Researcher: The starting design is a nanobody against the uncharacterized Haemophilus influenzae protein HI_0487.

Target: MRLFKQLERWKIRRQINQSIIDVIFRLRDRLAHYWQADVNTPQVDFMLLHIACSLGRIERGGCVSSLYSEMLEEMQSAVIFPQVLAIHQDLLKLMPFSIPEAEQTYFLANIHSLVLEQKQLKPLK

Nanobody: QLQLVESGGGLVQAGGSMRLSCAASRNIFMSIVGWHRQAPGKQRELVAKIFLVLTSYADSVKGRFTISRDNTKNTVYLQMNSLKVEDTAVYYCAAQHPDEPDIYWGQGTQVTVSS

Predicted complex (target, then binder):
């Protein structure tokens, strides 16, 4: 369980708290059960670790700069973007607080990568 | 501290190919990684960058250069094809974590393209 061990290490180092870890596992469950993703992949582990790191930073009052505009444009112009956005908006509902737009650009990039790797995820009806 | 080590540079004839490697001392999956180059007497310029699967390239190298990554080796590559004399430069790897303001640079590797 590489995801769990890394999250626990960050909790011990006070980079994140248990509330954030609980959100991460709710996100993982949502991806697996609603979006029918294979969540036992390194890609999903890295995505969830990135979100955990972001939530810890936001809770401490920080925020990163937005993803570079060329990468945003590539992502937003992709044929898969409506699906990426739908997954993103669904997962945002599970977040413990408001997520700054700049941080969201990295969430979108991670979801974009996931959709490409797993060839369009489909919601459970 | 993140350390970056470039390798793969050298002398190559115009029209040739070369692959540069940037090995990182820590996991760089959550970093934006870029290749920059500096020719003598010129300012350092961005050549290519990668974040996850997203890439971008300078106009002067589009279609000739490909940036890629091997996550199992914490390594980013720059495949350079159809090399031109004007590609001659010292090539630097740079990485920036979204969590940090600092950009980490390697020491560079020389690429010389001869006619």
């Amino acid at each position: 369980m590489r995801l769990f061990k890394q999250l626990e290490r960050w909790k011990i180092r006070r980079q994140i708290n248990q509330s954030i870890i609980d959100v991460i596992f709710r996100l993982r469950d949502r991806l697996a059960h609603y979006w029918q993703a294979d969540v036992n992949t390194p890609q999903v582990d890295f995505m969830l670790l990135h979100i955990a790191c972001s939530l810890g930073r936001i809770e401490r009052g920080g925020c990163v700069s937005s993803l570079y505009s060329e990468m945003l444009e590539e992502m937003q112009s992709a044929v898969i973007f409506p699906q990426v956005l739908a997954i993103h908006q669904d997962l945002l509902k599970l977040m413990p607080f408001s997520i700054p737009e700049a941080e969201q650009t990295y969430f979108l990039a991670n979801i974009h990568s996931l959709v490409l790797e797993q060839k369009q995820l489909k919601p459970l009806k | 501290q993140l350390q970056l080590v470039e390798s793969g540079g050298g002398l190559v004839q115009a029209g040739g190919s070369m692959r540069l490697s940037c090995a990182a001392s820590r996991n760089i999956f959550m970093s934006i990684v870029g290749w920059h180059r500096q020719a003598p007497g010129k300012q350092r310029e961005l050549v290519a960058k990668i974040f996850l699967v997203l890439t971008s390239y300078a106009d002067s190298v589009k279609g000739r250069f490909t940036i890629s990554r091997d996550n199992t080796k914490n390594t980013v590559y720059l495949q350079m094809n159809s090399l031109k004399v004007e590609d001659t430069a010292v090539y630097y790897c740079a990485a920036q974590h979204p969590d940090e303001p600092d950009i980490y640079w390697g020491q560079g590797t020389q690429v010389t393209v001869s006619s």

How does it sit?

Modeller: All structures and outcomes here come from computation, not experiment. Numbering is sequential along each chain, without an antibody scheme. The binder's CDR2 lays Phe51, Leu52 and Leu54 on a largely hydrophobic target patch including Leu67, Met71, Tyr106 and Ala109. CDR1 rests on target Phe46, His50 and Tyr68, while Asp99 in CDR3 forms a salt bridge with target Arg57.

Researcher: In CDR1, Asn27 only grazes target Phe46. Is binding gained or reduced with asparagine 27 to tyrosine?

Modeller: Neither; predicted binding is about unchanged. The tyrosine packs against and hydrogen-bonds to target Arg2, but binder Arg26 now nears target Arg13, and repulsion may offset the gain. The starting design remains the parent sequence.

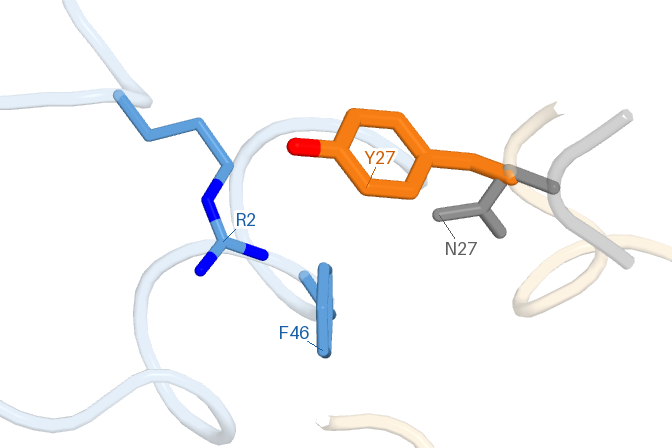
Asparagine 27 (gray) to tyrosine (orange), with target Arg2 and Phe46 (blue). Dashes in these pictures mark polar contacts in a single prediction; only those that persist from model to model count as bonds in the text.

Researcher: In CDR3, Gln96 brushes target Tyr68 and Ile103 has no lasting contact. Might glutamine 96 to arginine with isoleucine 103 to valine bind more poorly?

Modeller: No; it is predicted to bind far better, and becomes the parent sequence. Neither residue gains a contact, although binder Asp99 now packs against target His50. The loop may settle differently, but the contacts don't explain so large a gain, and neither substitution can take sole credit.

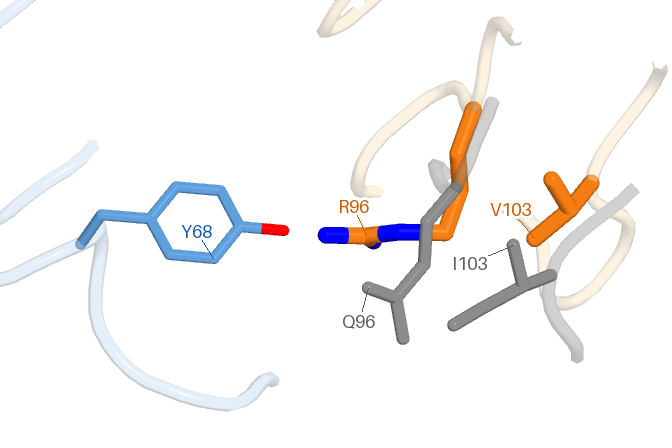
Glutamine 96 to arginine and isoleucine 103 to valine, with target Tyr68.

Researcher: In CDR2, Phe51 touches target Leu67, Met71, Tyr106 and Ala109, and Val53 touches target Ser113 and Leu116. Does phenylalanine 51 to valine with valine 53 to histidine reduce affinity?

Modeller: Yes, predicted affinity decreases, so both are dropped. Val51 trades target Ala109 for Tyr68, while His53 hydrogen-bonds to target His112 but leaves Leu116. Poorer hydrophobic filling at either position could be responsible.

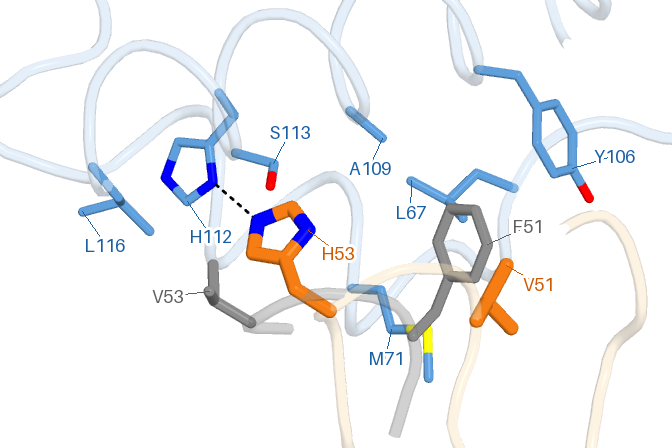
Phenylalanine 51 to valine and valine 53 to histidine, with target Leu67, Met71, Tyr106, Ala109, His112 and Leu116.

Researcher: Binder Leu54 nestles among target Met71, Glu74, Met75 and Ala109, and CDR3's Pro98 meets target Tyr106. Should leucine 54 to tyrosine with proline 98 to tryptophan be avoided?

Modeller: Yes, predicted binding drops sharply, and the parent sequence stays. No reliable bound arrangement emerges, so new contacts are unknown. Either larger ring might crowd the interface, and losing proline might loosen CDR3.

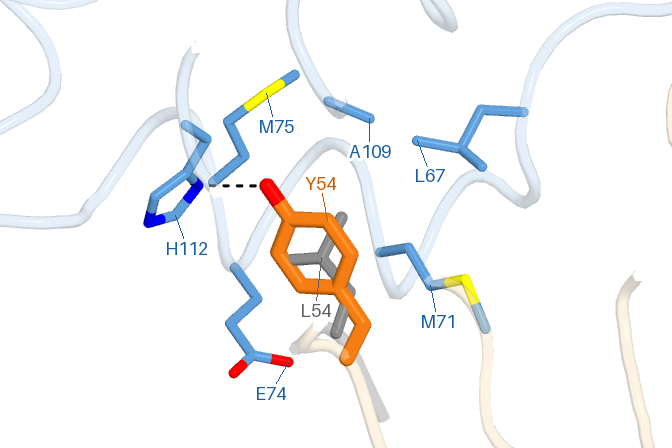
Leucine 54 to tyrosine, with target Met71, Glu74, Met75 and Ala109.

Researcher: Binder Val53 contacts target Ser113 and Leu116, and Thr55's backbone hydrogen-bonds to target Glu74. Would valine 53 to phenylalanine with threonine 55 to lysine bind better or worse than the parent sequence?

Modeller: Neither; the prediction is about the same, and neither is kept. Phe53 additionally reaches target Glu117, and Lys55 retains the backbone bond, which needs no particular side chain. Preserving those original contacts probably explains the tolerance.

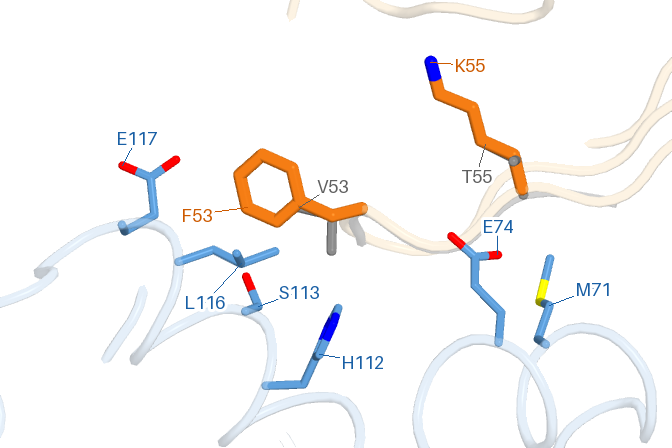
Valine 53 to phenylalanine and threonine 55 to lysine, with target Glu74, Ser113, Leu116 and Glu117.

Researcher: CDR1's Phe29 lies against target Gln43 and Phe46. Is phenylalanine 29 to tyrosine enhancing, neutral or detrimental?

Modeller: Enhancing, as modelled, and it joins the parent sequence. The ring stays on target Phe46 while the hydroxyl hydrogen-bonds to Gln43, which plausibly suits an aromatic patch with a polar edge.

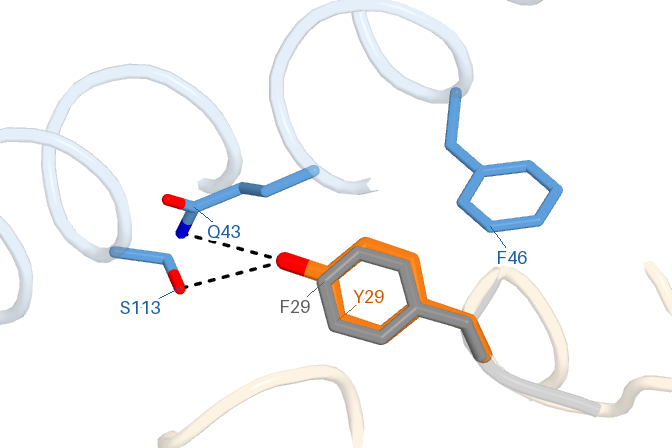
Phenylalanine 29 to tyrosine, with target Gln43, Phe46 and Ser113.

Researcher: Binder Phe51 occupies the hydrophobic patch, and CDR2's Ser56 skims target Glu70 and Met71. Is binding gained or reduced with phenylalanine 51 to tyrosine plus serine 56 to alanine?

Modeller: Neither; computed binding is similar, so the parent sequence stands. Tyr51 adds a hydrogen bond to target Asn110, and Ala56 packs against target Tyr68, Glu70 and Met71. CDR1 loses some packing, perhaps cancelling these gains.

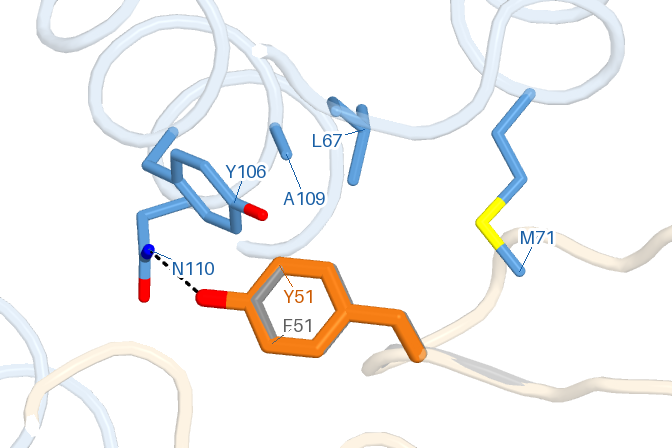
Phenylalanine 51 to tyrosine, with target Leu67, Met71, Tyr106, Ala109 and Asn110.

Researcher: Might phenylalanine 51 to tyrosine alone, on that same patch, bind more poorly?

Modeller: No; similar binding is expected, and the variant is set aside. The hydroxyl again bonds to target Asn110 as binder Met30 loses touch with that residue, apparently an even trade.

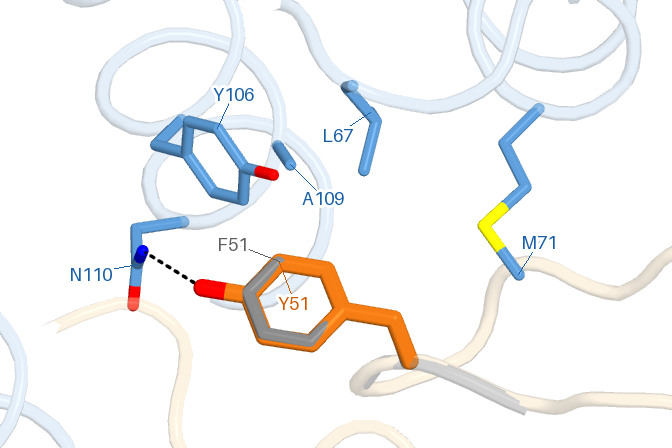
Phenylalanine 51 to tyrosine alone, with target Leu67, Met71, Tyr106, Ala109 and Asn110.

Researcher: CDR1's Ile32 leans on target Tyr68, and Ser56 still skims target Glu70 and Met71. Does isoleucine 32 to tyrosine with serine 56 to alanine reduce affinity?

Modeller: No, predicted affinity seems steady, and neither carries forward. Tyr32 hydrogen-bonds to target Tyr106 and the Tyr68 backbone, and Ala56 meets target Tyr68 and Glu70. However, binder Leu54 loses target Met75 and Ala109, which may erase the benefit.

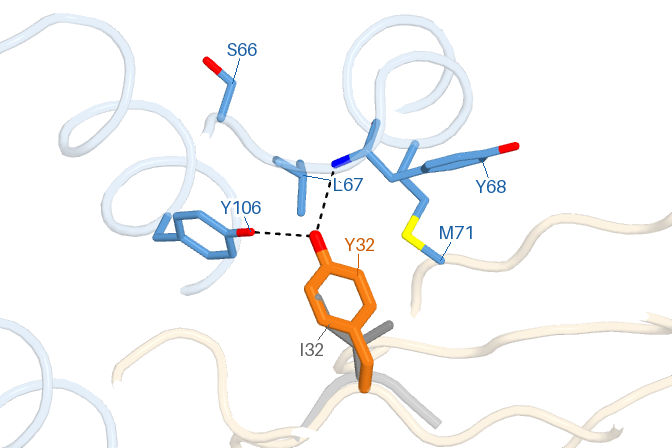
Isoleucine 32 to tyrosine, with target Tyr68, Met71 and Tyr106.

Researcher: Binder Leu54 sits by target Met71 and Met75, while Asp99 engages target His50, Cys53 and Arg57. Should leucine 54 to tyrosine with aspartate 99 to serine be avoided?

Modeller: Yes, modelled binding falls steeply, and both are discarded. Tyr54 exchanges target Ala109 for a hydrogen bond to His112, and Ser99 touches only target Val64. The lost salt bridge is a plausible cost, but both variants containing Tyr54 fare badly, so either substitution could contribute.

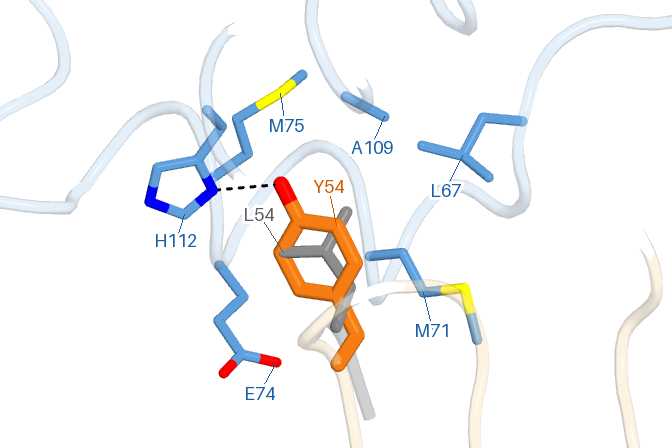
Leucine 54 to tyrosine, with target Met71, Glu74, Met75, Ala109 and His112.

Researcher: CDR1's Met30 touches target His50 and Asn110, and CDR2's Lys49 lies along target Tyr68 and Met71. Would methionine 30 to threonine with lysine 49 to aspartate bind better or worse?

Modeller: Far worse in the prediction, so the parent sequence holds. Thr30 reaches only target Phe46, and Asp49 hydrogen-bonds to target Tyr68 but loses Met71. Shorter side chains may leave gaps, and the new negative charge may sit poorly near target Glu70.

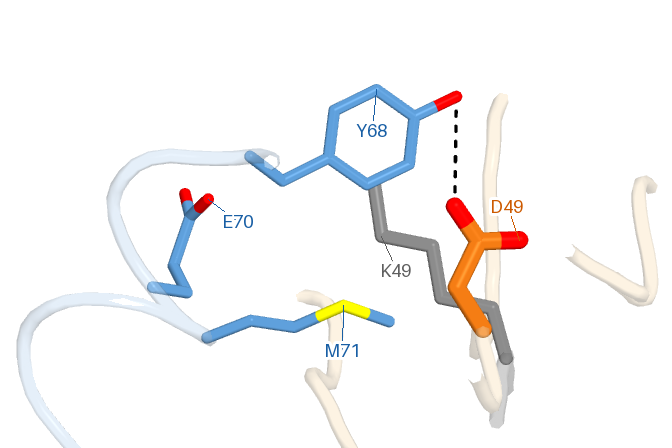
Lysine 49 to aspartate, with target Tyr68, Glu70 and Met71.

Researcher: Binder Phe51 covers its hydrophobic patch, whereas CDR3's His97 has no stable target contact. How would you classify phenylalanine 51 to tyrosine with histidine 97 to asparagine?

Modeller: As slightly enhancing predicted affinity; both enter the parent sequence. Tyr51 bonds to target Asn110 as before, and Asn97 makes no steady contact. Since Tyr51 alone is neutral, Asn97 seems to contribute, by itself or in combination, though the contacts don't show how.

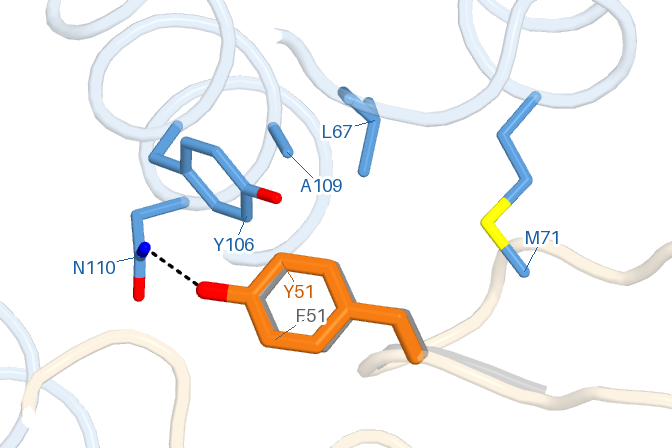
Phenylalanine 51 to tyrosine, with target Leu67, Met71, Tyr106, Ala109 and Asn110.

Researcher: Binder Tyr51 now bonds to target Asn110, and Ser56 bonds to target Glu70 and touches Met71. Might tyrosine 51 to phenylalanine with serine 56 to tyrosine bind more poorly?

Modeller: No; comparable binding is expected, and the parent sequence is retained. Both hydrogen bonds go, but Phe51 keeps the ring's packing and Tyr56 rests on target Glu70. This suggests that the ring at 51 matters more than its hydroxyl.

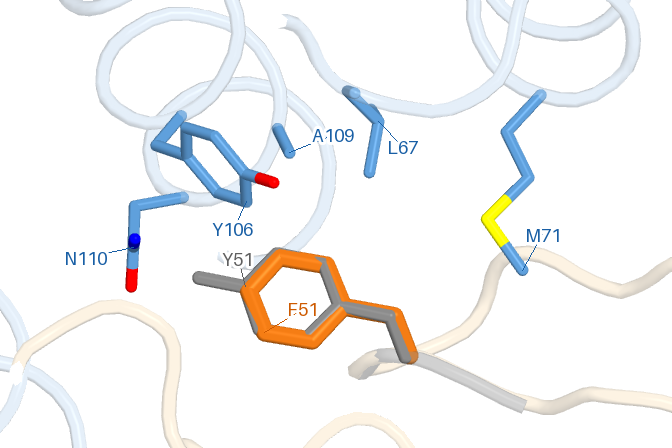
Tyrosine 51 to phenylalanine, with target Leu67, Met71, Tyr106, Ala109 and Asn110.

Researcher: Binder Tyr29 covers target Phe46 and bonds to Gln43 and Ser113, while Ser56 bonds to target Glu70. Does tyrosine 29 to isoleucine with serine 56 to alanine reduce affinity?

Modeller: No, computed affinity seems steady, and neither is adopted. Those hydrogen bonds vanish, but Ile29 still covers target Phe46 and Ala56 meets target Glu70 and Met71. Nonpolar packing may compensate, so Tyr29's hydroxyl looks helpful relative to phenylalanine without being essential.

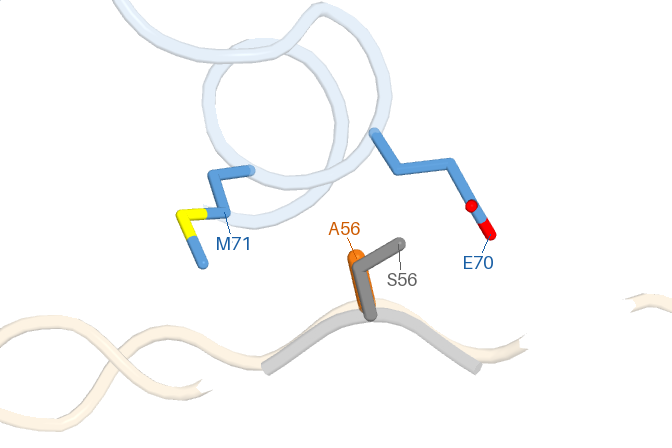
Serine 56 to alanine, with target Glu70 and Met71.

Researcher: CDR2's Ile50 hardly reaches target Met71, and Asp99 pairs with target Arg57 beside His50 and Cys53. Should isoleucine 50 to leucine with aspartate 99 to tyrosine be avoided?

Modeller: Yes, predicted binding drops greatly, and neither is kept. Leu50 remains peripheral. Tyr99 touches the same target residues as aspartate but cannot form the salt bridge, and binder Tyr29 and Tyr51 lose their hydrogen bonds. The missing charge is a likely cause, though no variant isolates it.

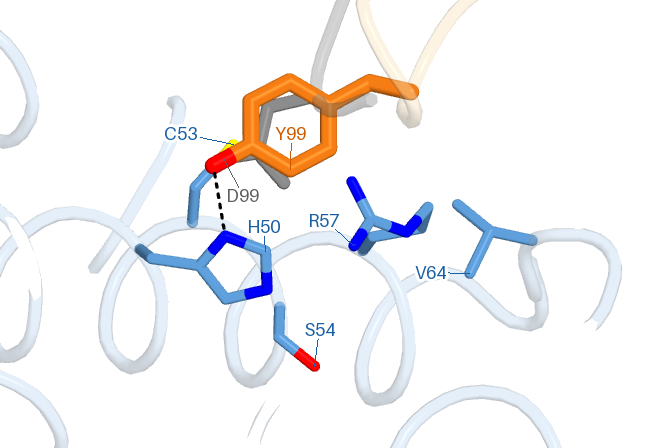
Aspartate 99 to tyrosine, with target His50, Cys53 and Arg57.

Researcher: Which design is best overall?

Modeller: The one carrying Tyr29, Tyr51, Arg96, Asn97 and Val103. It is predicted to bind far better than the start, with a confidently modelled interface.

Its sequence: QLQLVESGGGLVQAGGSMRLSCAASRNIYMSIVGWHRQAPGKQRELVAKIYLVLTSYADSVKGRFTISRDNTKNTVYLQMNSLKVEDTAVYYCAARNPDEPDVYWGQGTQVTVSS

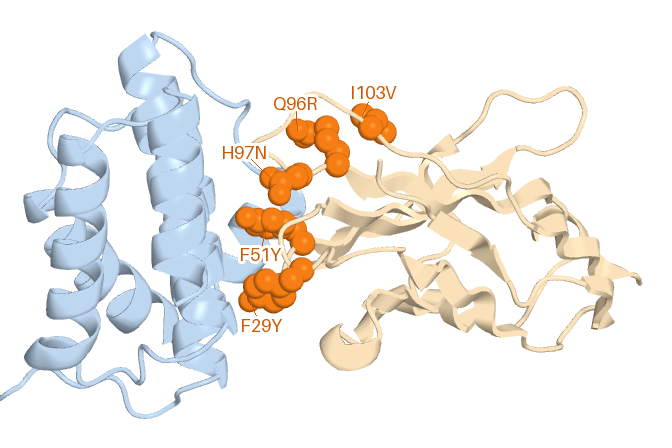
The final complex, with the target pale blue, the binder pale orange and the substituted side chains as orange spheres.

Researcher: What does this target want from a binder?

Modeller: The predictions favor an aromatic ring at binder position 51 and leucine at 54 on the hydrophobic patch around target Met71, plus aspartate at 99 facing target Arg57. At binder position 29, they favor hydrophobic cover for target Phe46, with tyrosine ahead of phenylalanine. Binder Arg96 and Val103 together bring the largest predicted gain despite scant contact, while positions 55 and 56 appear tolerant.

They disfavor the paired substitutions that put tyrosine at 54, remove the charge at 99, shorten Met30 and Lys49, or combine Val51 with His53. Extra hydrogen bonds often bring no predicted benefit when existing packing is lost in exchange.